Biochemist: The target is UPF0250 protein GBM95_00095 from Sutterella.

Target sequence: MTEAEKKDVVTIDSEVVQDKESEQLKEAVEQSEALMKFPMEFPIKVMGDASPSFPKEIIGITKSHFEDFDEKNVAVTWSRTRKYQCVTITVTARSREQLDDMYRALTACPMVKYAL

Starting minibinder: GSPNEKEIRKATLRAGGRTIRILLFAEGDWVRMIITDNITGEEFTFWFREENPEKKNIKEILEKHAKELEEIADSDPEIKKIVEYLRELIKALN

Backbone model:
């Protein structure tokens, strides 16, 4: 079975967009976030260039944001070519602000390429 | 979201009642991608580094990150699903 039925059109915007569909999706995300109940277990996945220091750096950031973090709740996997590592950390998140601060710290880290 | 992030790109694929959306929000060189599928109800959000994202079209961005994430997709089902959505949009953009 192929995906050859192309009756619909891909819509692409190449500029900054403030439209109805975008506003509706953003609102839905905000409503979902408002329904989060803390404390909760929260898995965070971080991908970056493979190195001996990468998992250590991510663990260090995690400790500074989650004082009850258990380092045994860390999984490290390698990409197929071993160029990248994915560090999966499960934390007990106690507020939305705690998570926001964590993701801000991850995006400030030069070794991080992706955070999920 | 961040109050300083701005939507910079959008792609929507509609086929047979299915709508897949990808939205990109940028703050500096960090981009948040939101992927939704109205049939499966799946939603994915992730952040990635992209230099000068406002100077790149969405196909460029999707191709680069699909290639990089595919490197780890075999070991992570969530990343595998993300890559599948990216590849579907890339195919439709051709």
């Amino acid at each position: 079975m192929t995906e050859a039925e192309k009756k619909d059109v891909v819509t692409i915007d190449s500029e900054v967009v403030q439209d109805k569909e975008s506003e509706q999706l953003k609102e839905a995300v905000e409503q979902s976030e408002a329904l989060m109940k803390f404390p909760m277990e929260f898995p965070i996945k971080v991908m970056g260039d493979a190195s001996p220091s990468f998992p250590k750096e991510i663990i260090g950031i995690t400790k500074s944001h989650f004082e009850d973090f258990d380092e045994k709740n860390v999984a490290v996997t390698w990409s197929r070519t071993r160029k990248y590592q994915c560090v999966t950390i499960t934390v007990t998140a106690r507020s939305r602000e705690q998570l926001d601060d964590m993701y801000r710290a991850l995006t400030a880290c030069p070794m991080v390429k992706y955070a999920l | 979201g961040s109050p300083n992030e701005k939507e910079i790109r959008k792609a929507t694929l509609r086929a047979g009642g299915r709508t897949i959306r990808i939205l990109l929000f940028a703050e500096g060189d960090w981009v948040r991608m939101i992927i939704t599928d109205n049939i499966t109800g799946e939603e994915f959000t992730f952040w990635f580094r992209e230099e000068n994202p406002e100077k790149k079209n969405i196909k460029e961005i999707l191709e680069k990150h699909a290639k990089e994430l595919e490197e780890i997709a075999d070991s992570d089902p969530e990343i595998k699903k993300i890559v599948e959505y990216l590849r579907e949009l890339i195919k439709a953009l051709n």

All structures and binding effects discussed here are computed predictions, not measurements.

In the first trial, what do the binder mutations F46Y and E71F do?

Structural biologist: Their predicted effect is negative, so the start remains the incumbent. Position 46 rests against target Y114 and L116 with either ring. F71 keeps contact with target Y84 and adds S79, but loses hydrogen bonds to T81 and the R80 backbone. Binder H65 also loses its hydrogen bond to target Y114. These polar losses may explain the decline, though neither mutation can be blamed alone.

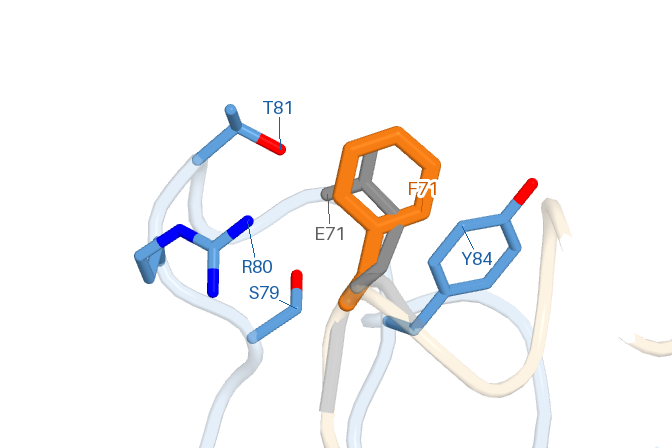
Binder E71F, old side chain gray and new orange, with target S79, R80, T81 and Y84 in blue. Throughout, dashed lines are the polar contacts of just the one model drawn; a bond that most other predictions lack is treated as absent in the text.

Biochemist: What about F48Y?

Structural biologist: The predicted effect is neutral, and it is not kept. Either ring on the binder's fourth strand lies against target Y114, and the added hydroxyl finds no steady target partner.

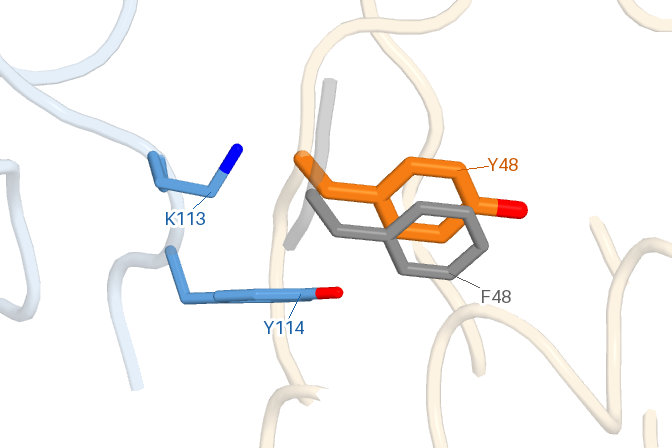
Binder F48Y beside target K113 and Y114.

Biochemist: And E43S with F46V, on that same strand?

Structural biologist: The prediction hardly moves, so the incumbent stays. Binder E43 only grazes target V29, and serine makes no lasting contact. The smaller V46 retains target L116 but loses Y114, while binder W47 gains packing against target A115, possibly compensating.

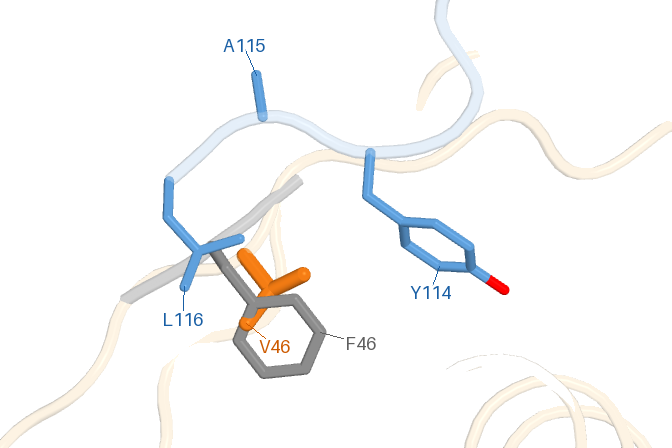
Binder F46V with target Y114, A115 and L116.

Biochemist: How do K91R and A92L fare in the second helix?

Structural biologist: They are predicted to be neutral and are dropped. Neither residue at 91 steadily engages the target. Leucine reaches target V10, which alanine only brushes, without evident benefit.

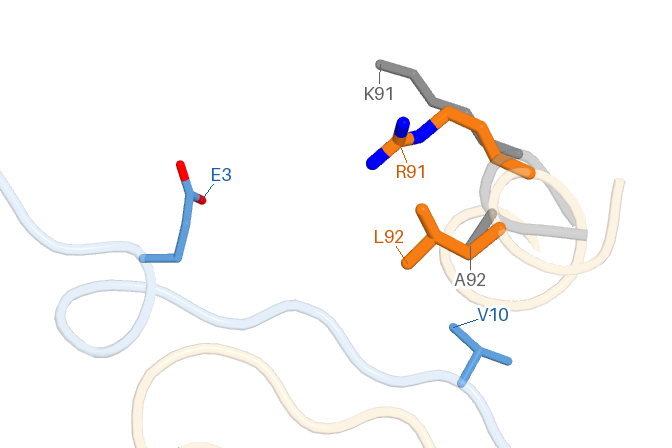
Binder A92L and K91R with target E3 and V10.

Biochemist: What does L23K do on the second strand?

Structural biologist: No real change is predicted, so leucine stays. Lysine's long hydrocarbon stem can stand in for leucine against target L25, and the new residue also hydrogen-bonds to target S22. Meanwhile, binder L93 loses target V10.

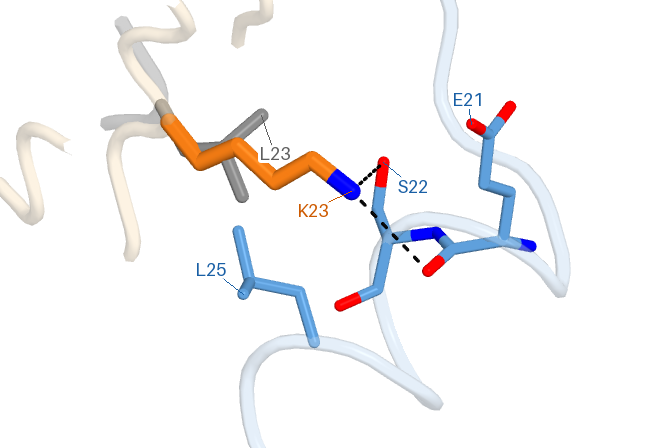
Binder L23K near target E21, S22 and L25.

Biochemist: And R49H on the fourth strand?

Structural biologist: This trial is neutral in the predictions, and R49 remains. Histidine gives up arginine's hydrogen bonds to the backbone of target C109 and V112, but the main-chain pairing with target K113 survives. Binder W47 gains contact with target T107, which may offset the loss.

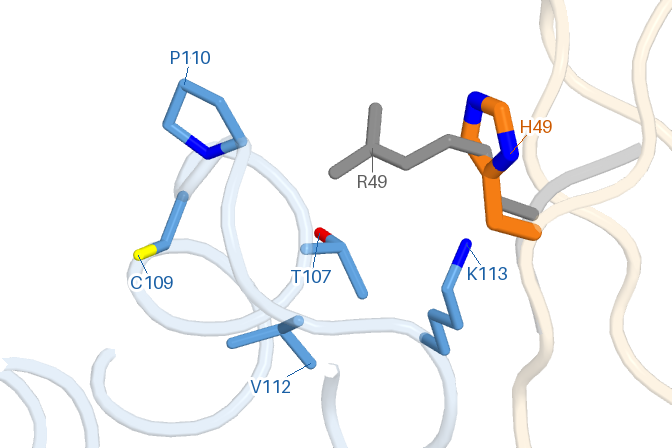
Binder R49H with target T107, C109, P110, V112 and K113.

Biochemist: What happens with R14A and E54D together?

Structural biologist: The predicted effect is negligible, and neither is carried forward. On the first strand, position 14 trades a salt bridge with target E21 for a backbone hydrogen bond with target V9. Loop position 54 has no stable target contact either way.

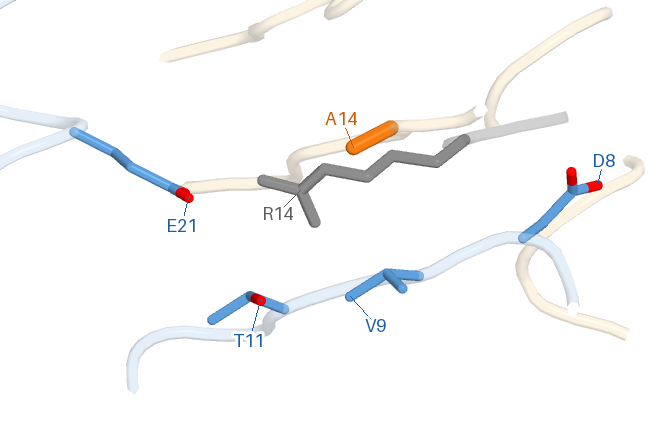
Binder R14A near target D8, V9, T11 and E21.

Biochemist: And R14M alone?

Structural biologist: Its predicted effect is neutral too, leaving the incumbent in place. Methionine makes the same trade as alanine, which suggests that this salt bridge to target E21 is dispensable.

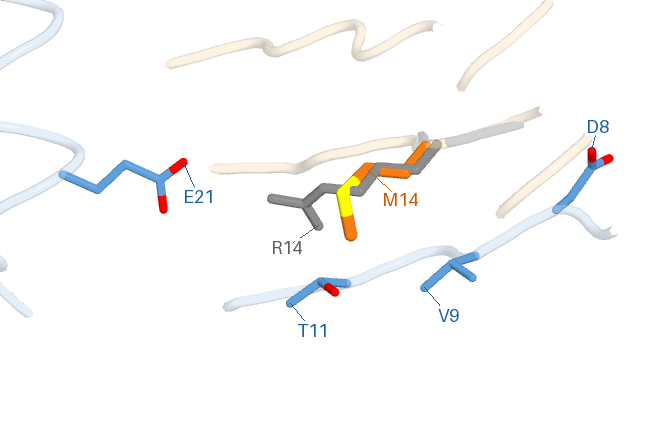
Binder R14M near target D8, V9, T11 and E21.

Biochemist: What does S75L do in the first helix?

Structural biologist: The predicted effect is positive, and this becomes the incumbent. Serine merely skims target T77 and W78, whereas leucine nestles among target M47, W78, S79, Y84, Q85 and C86. It probably buries a partly hydrophobic patch that a small polar residue cannot cover. The pose also shifts: binder G1 hydrogen-bonds to target E33, and binder S2 to target D100 and R104, while binder E71 loses its bonds to target R80 and T81. The gain may therefore not be purely local.

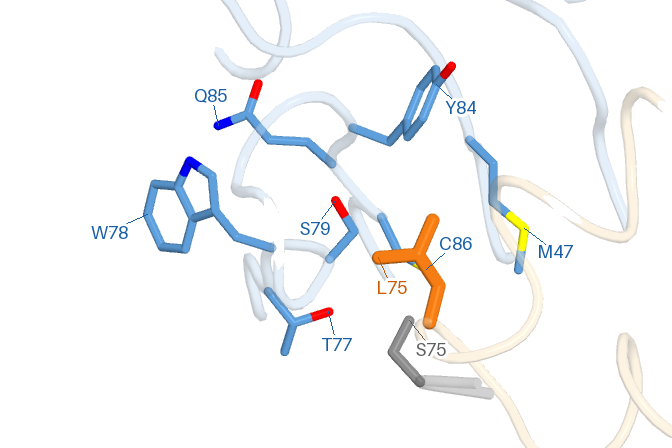
Binder S75L, with the old binder overlaid on the new pose, among target M47, T77, W78, S79, Y84, Q85 and C86.

Biochemist: With L75 in place, what about H65R in the same helix?

Structural biologist: Here the predicted effect is negative, so histidine stays. H65 both hydrogen-bonds to target Y114 and lies against it. Arginine preserves only the hydrogen bond, suggesting that the ring's fit matters. Binder W30 also exchanges contacts with target D100 and Y103 for A108, and binder S2 loses its bond to target D100.

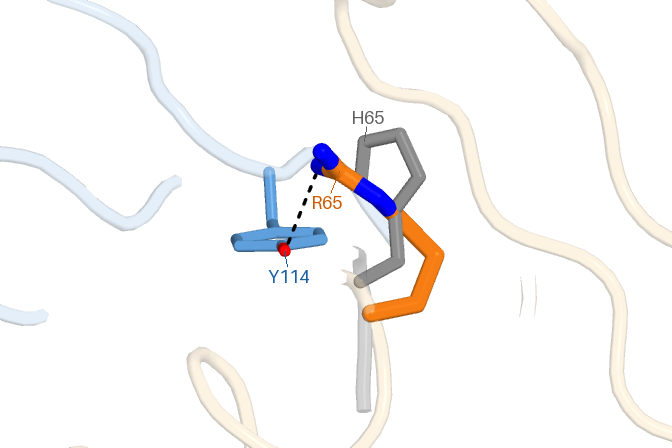
Binder H65R beside target Y114.

Biochemist: How does I34R with E78D turn out?

Structural biologist: It is predicted to be level with the incumbent, which stays. On the third strand, arginine touches target V29 as isoleucine does. In the second helix, the shorter D78 loses the salt bridge to target K45 and scarcely reaches L116. Binder R32 loses its salt bridge to target E33 as well. The contacts don't explain why this costs so little.

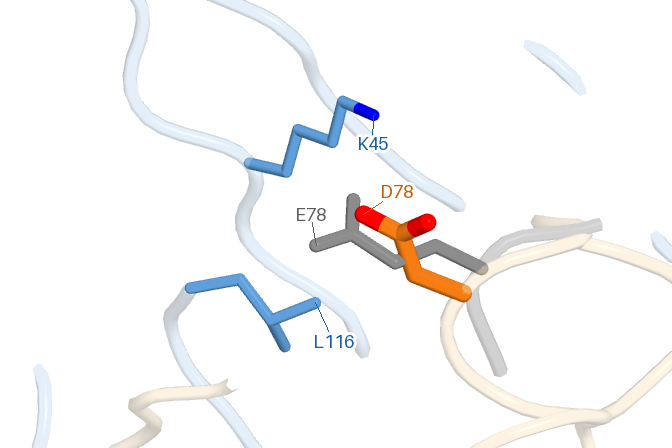
Binder E78D with target K45 and L116.

Biochemist: What about H65F?

Structural biologist: The predicted effect is strongly negative, and the mutation is dropped. Phenylalanine keeps a ring against target Y114 but cannot make histidine's hydrogen bond. Together with H65R, this suggests that the site favors packing and hydrogen bonding at once. Distant losses may contribute, including the bonds from binder G1 and S2 to target E33 and D100.

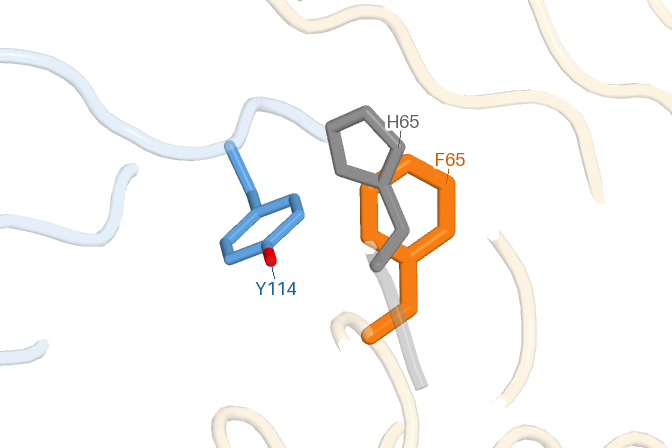
Binder H65F beside target Y114.

Biochemist: And K10H on the first strand?

Structural biologist: The prediction is essentially unchanged, so lysine is retained. It forms a salt bridge with target D19 and touches S22, whereas histidine leans on target L25, apparently an even exchange.

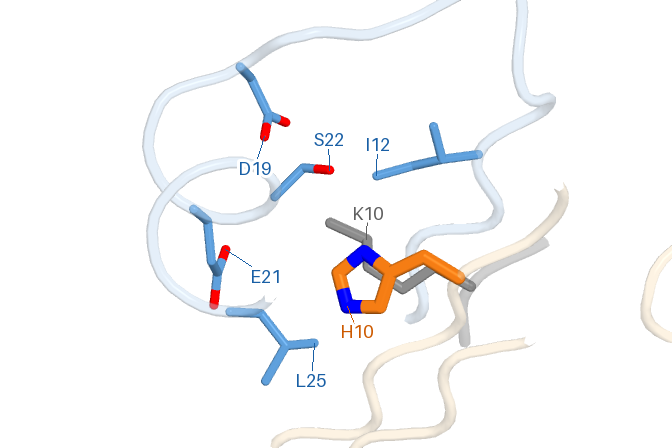
Binder K10H among target I12, D19, E21, S22 and L25.

Biochemist: What comes of E7V with W30I?

Structural biologist: The pair has a positive predicted effect and joins S75L in the incumbent. On the first strand, E7 hydrogen-bonds to target S22. Valine bonds to that serine through its backbone and sits against target V17, S22 and L25, a largely nonpolar setting that plausibly suits it. On the third strand, isoleucine gives up tryptophan's contacts with target D100 and Y103 and its hydrogen bond to T107, but still touches R104 and T107 and adds A108. The pose shifts, with binder G1 now bonding to target D100, and the backbone of binder S2 and E5 to target K26. Neither mutation appears alone, so the credit cannot be divided.

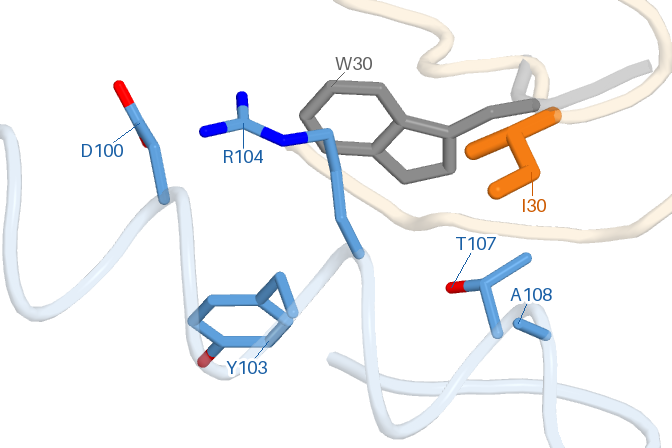
Binder W30I with target D100, Y103, R104, T107 and A108.

Biochemist: On that background, what does A11D do?

Structural biologist: It has no appreciable predicted effect and is set aside. Aspartate keeps this first-strand position's contact with target S14 and adds a hydrogen bond to it. Losses elsewhere may cancel that, including the salt bridge from binder K6 to target D19.

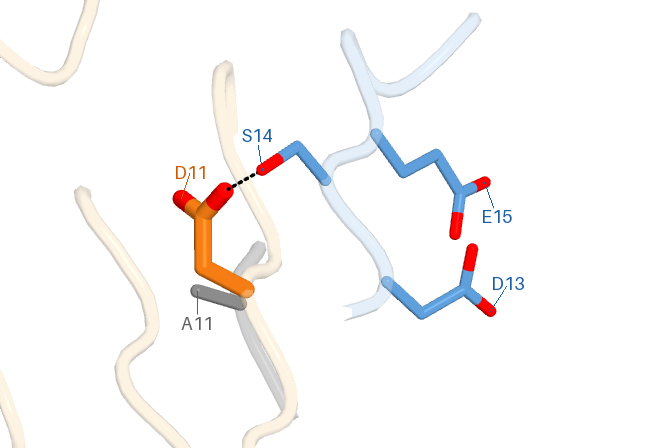
Binder A11D beside target D13, S14 and E15.

Biochemist: And I8V with A11L?

Structural biologist: Again the predicted effect is neutral, and the incumbent holds. Position 8 pairs with target V17 through the backbone, which valine also supplies. Leucine touches target S14 just as alanine does, so its bulk appears to add little.

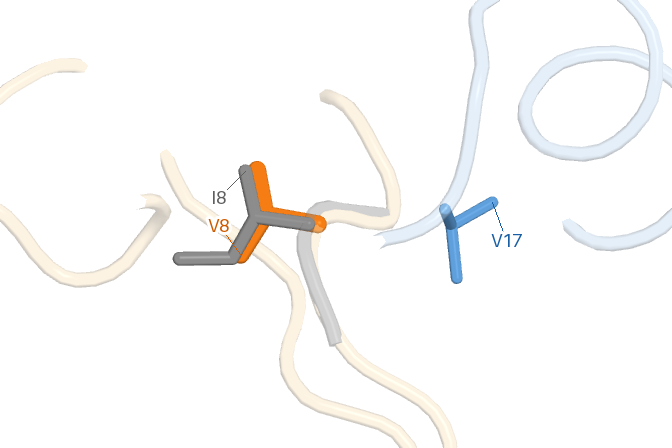
Binder I8V beside target V17.

Biochemist: What about L13F with E68H?

Structural biologist: Little difference is predicted, so neither is kept. On the first strand, F13 retains target V10 but loses I12. In the first helix, H68 stays against target Y114 without glutamate's hydrogen bond, so that bond seems less important than the one from binder H65.

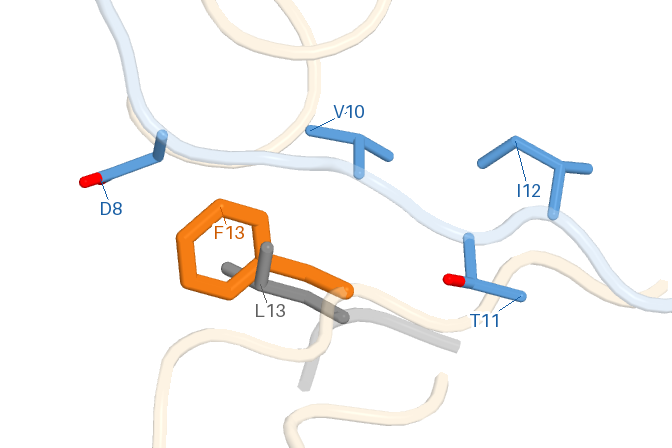
Binder L13F with target D8, V10, T11 and I12.

Biochemist: Which design is best overall?

Structural biologist: The one carrying E7V, W30I and S75L. Their combined predicted effect relative to the start is strongly positive, and the interface is modelled with confidence.

Final sequence: GSPNEKVIRKATLRAGGRTIRILLFAEGDIVRMIITDNITGEEFTFWFREENPEKKNIKEILEKHAKELEEIADLDPEIKKIVEYLRELIKALN

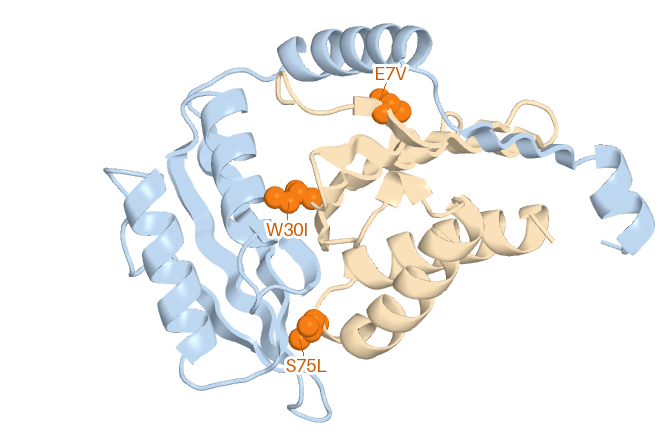
The whole final complex, target pale blue and binder pale orange, with the side chains changed by E7V, W30I and S75L as orange spheres.

Biochemist: So what does this target want from a binder?

Structural biologist: The predictions favor a hydrophobic side chain such as leucine at binder 75, against target M47, W78, Y84 and C86. They also favor, as a pair, branched nonpolar residues at binder 7 and 30, facing target V17 and L25, and target R104, T107 and A108, respectively. At binder 65 they prefer histidine, which both touches and hydrogen-bonds to target Y114, a residue also surrounded by binder F46, F48, E68, L69 and I72.

Backbone pairing frames the modelled interface: the binder's first strand runs along target T11 to V17, and binder W47 pairs with target A115. Binder positions 8, 10, 11, 13 and 14 tolerate the substitutions tried, and an extra contact or hydrogen bond often brings no predicted gain.

The predictions argue against leaving serine at binder 75, combining F46Y with E71F, or replacing H65 with a side chain that does only half its job, especially one that cannot hydrogen-bond.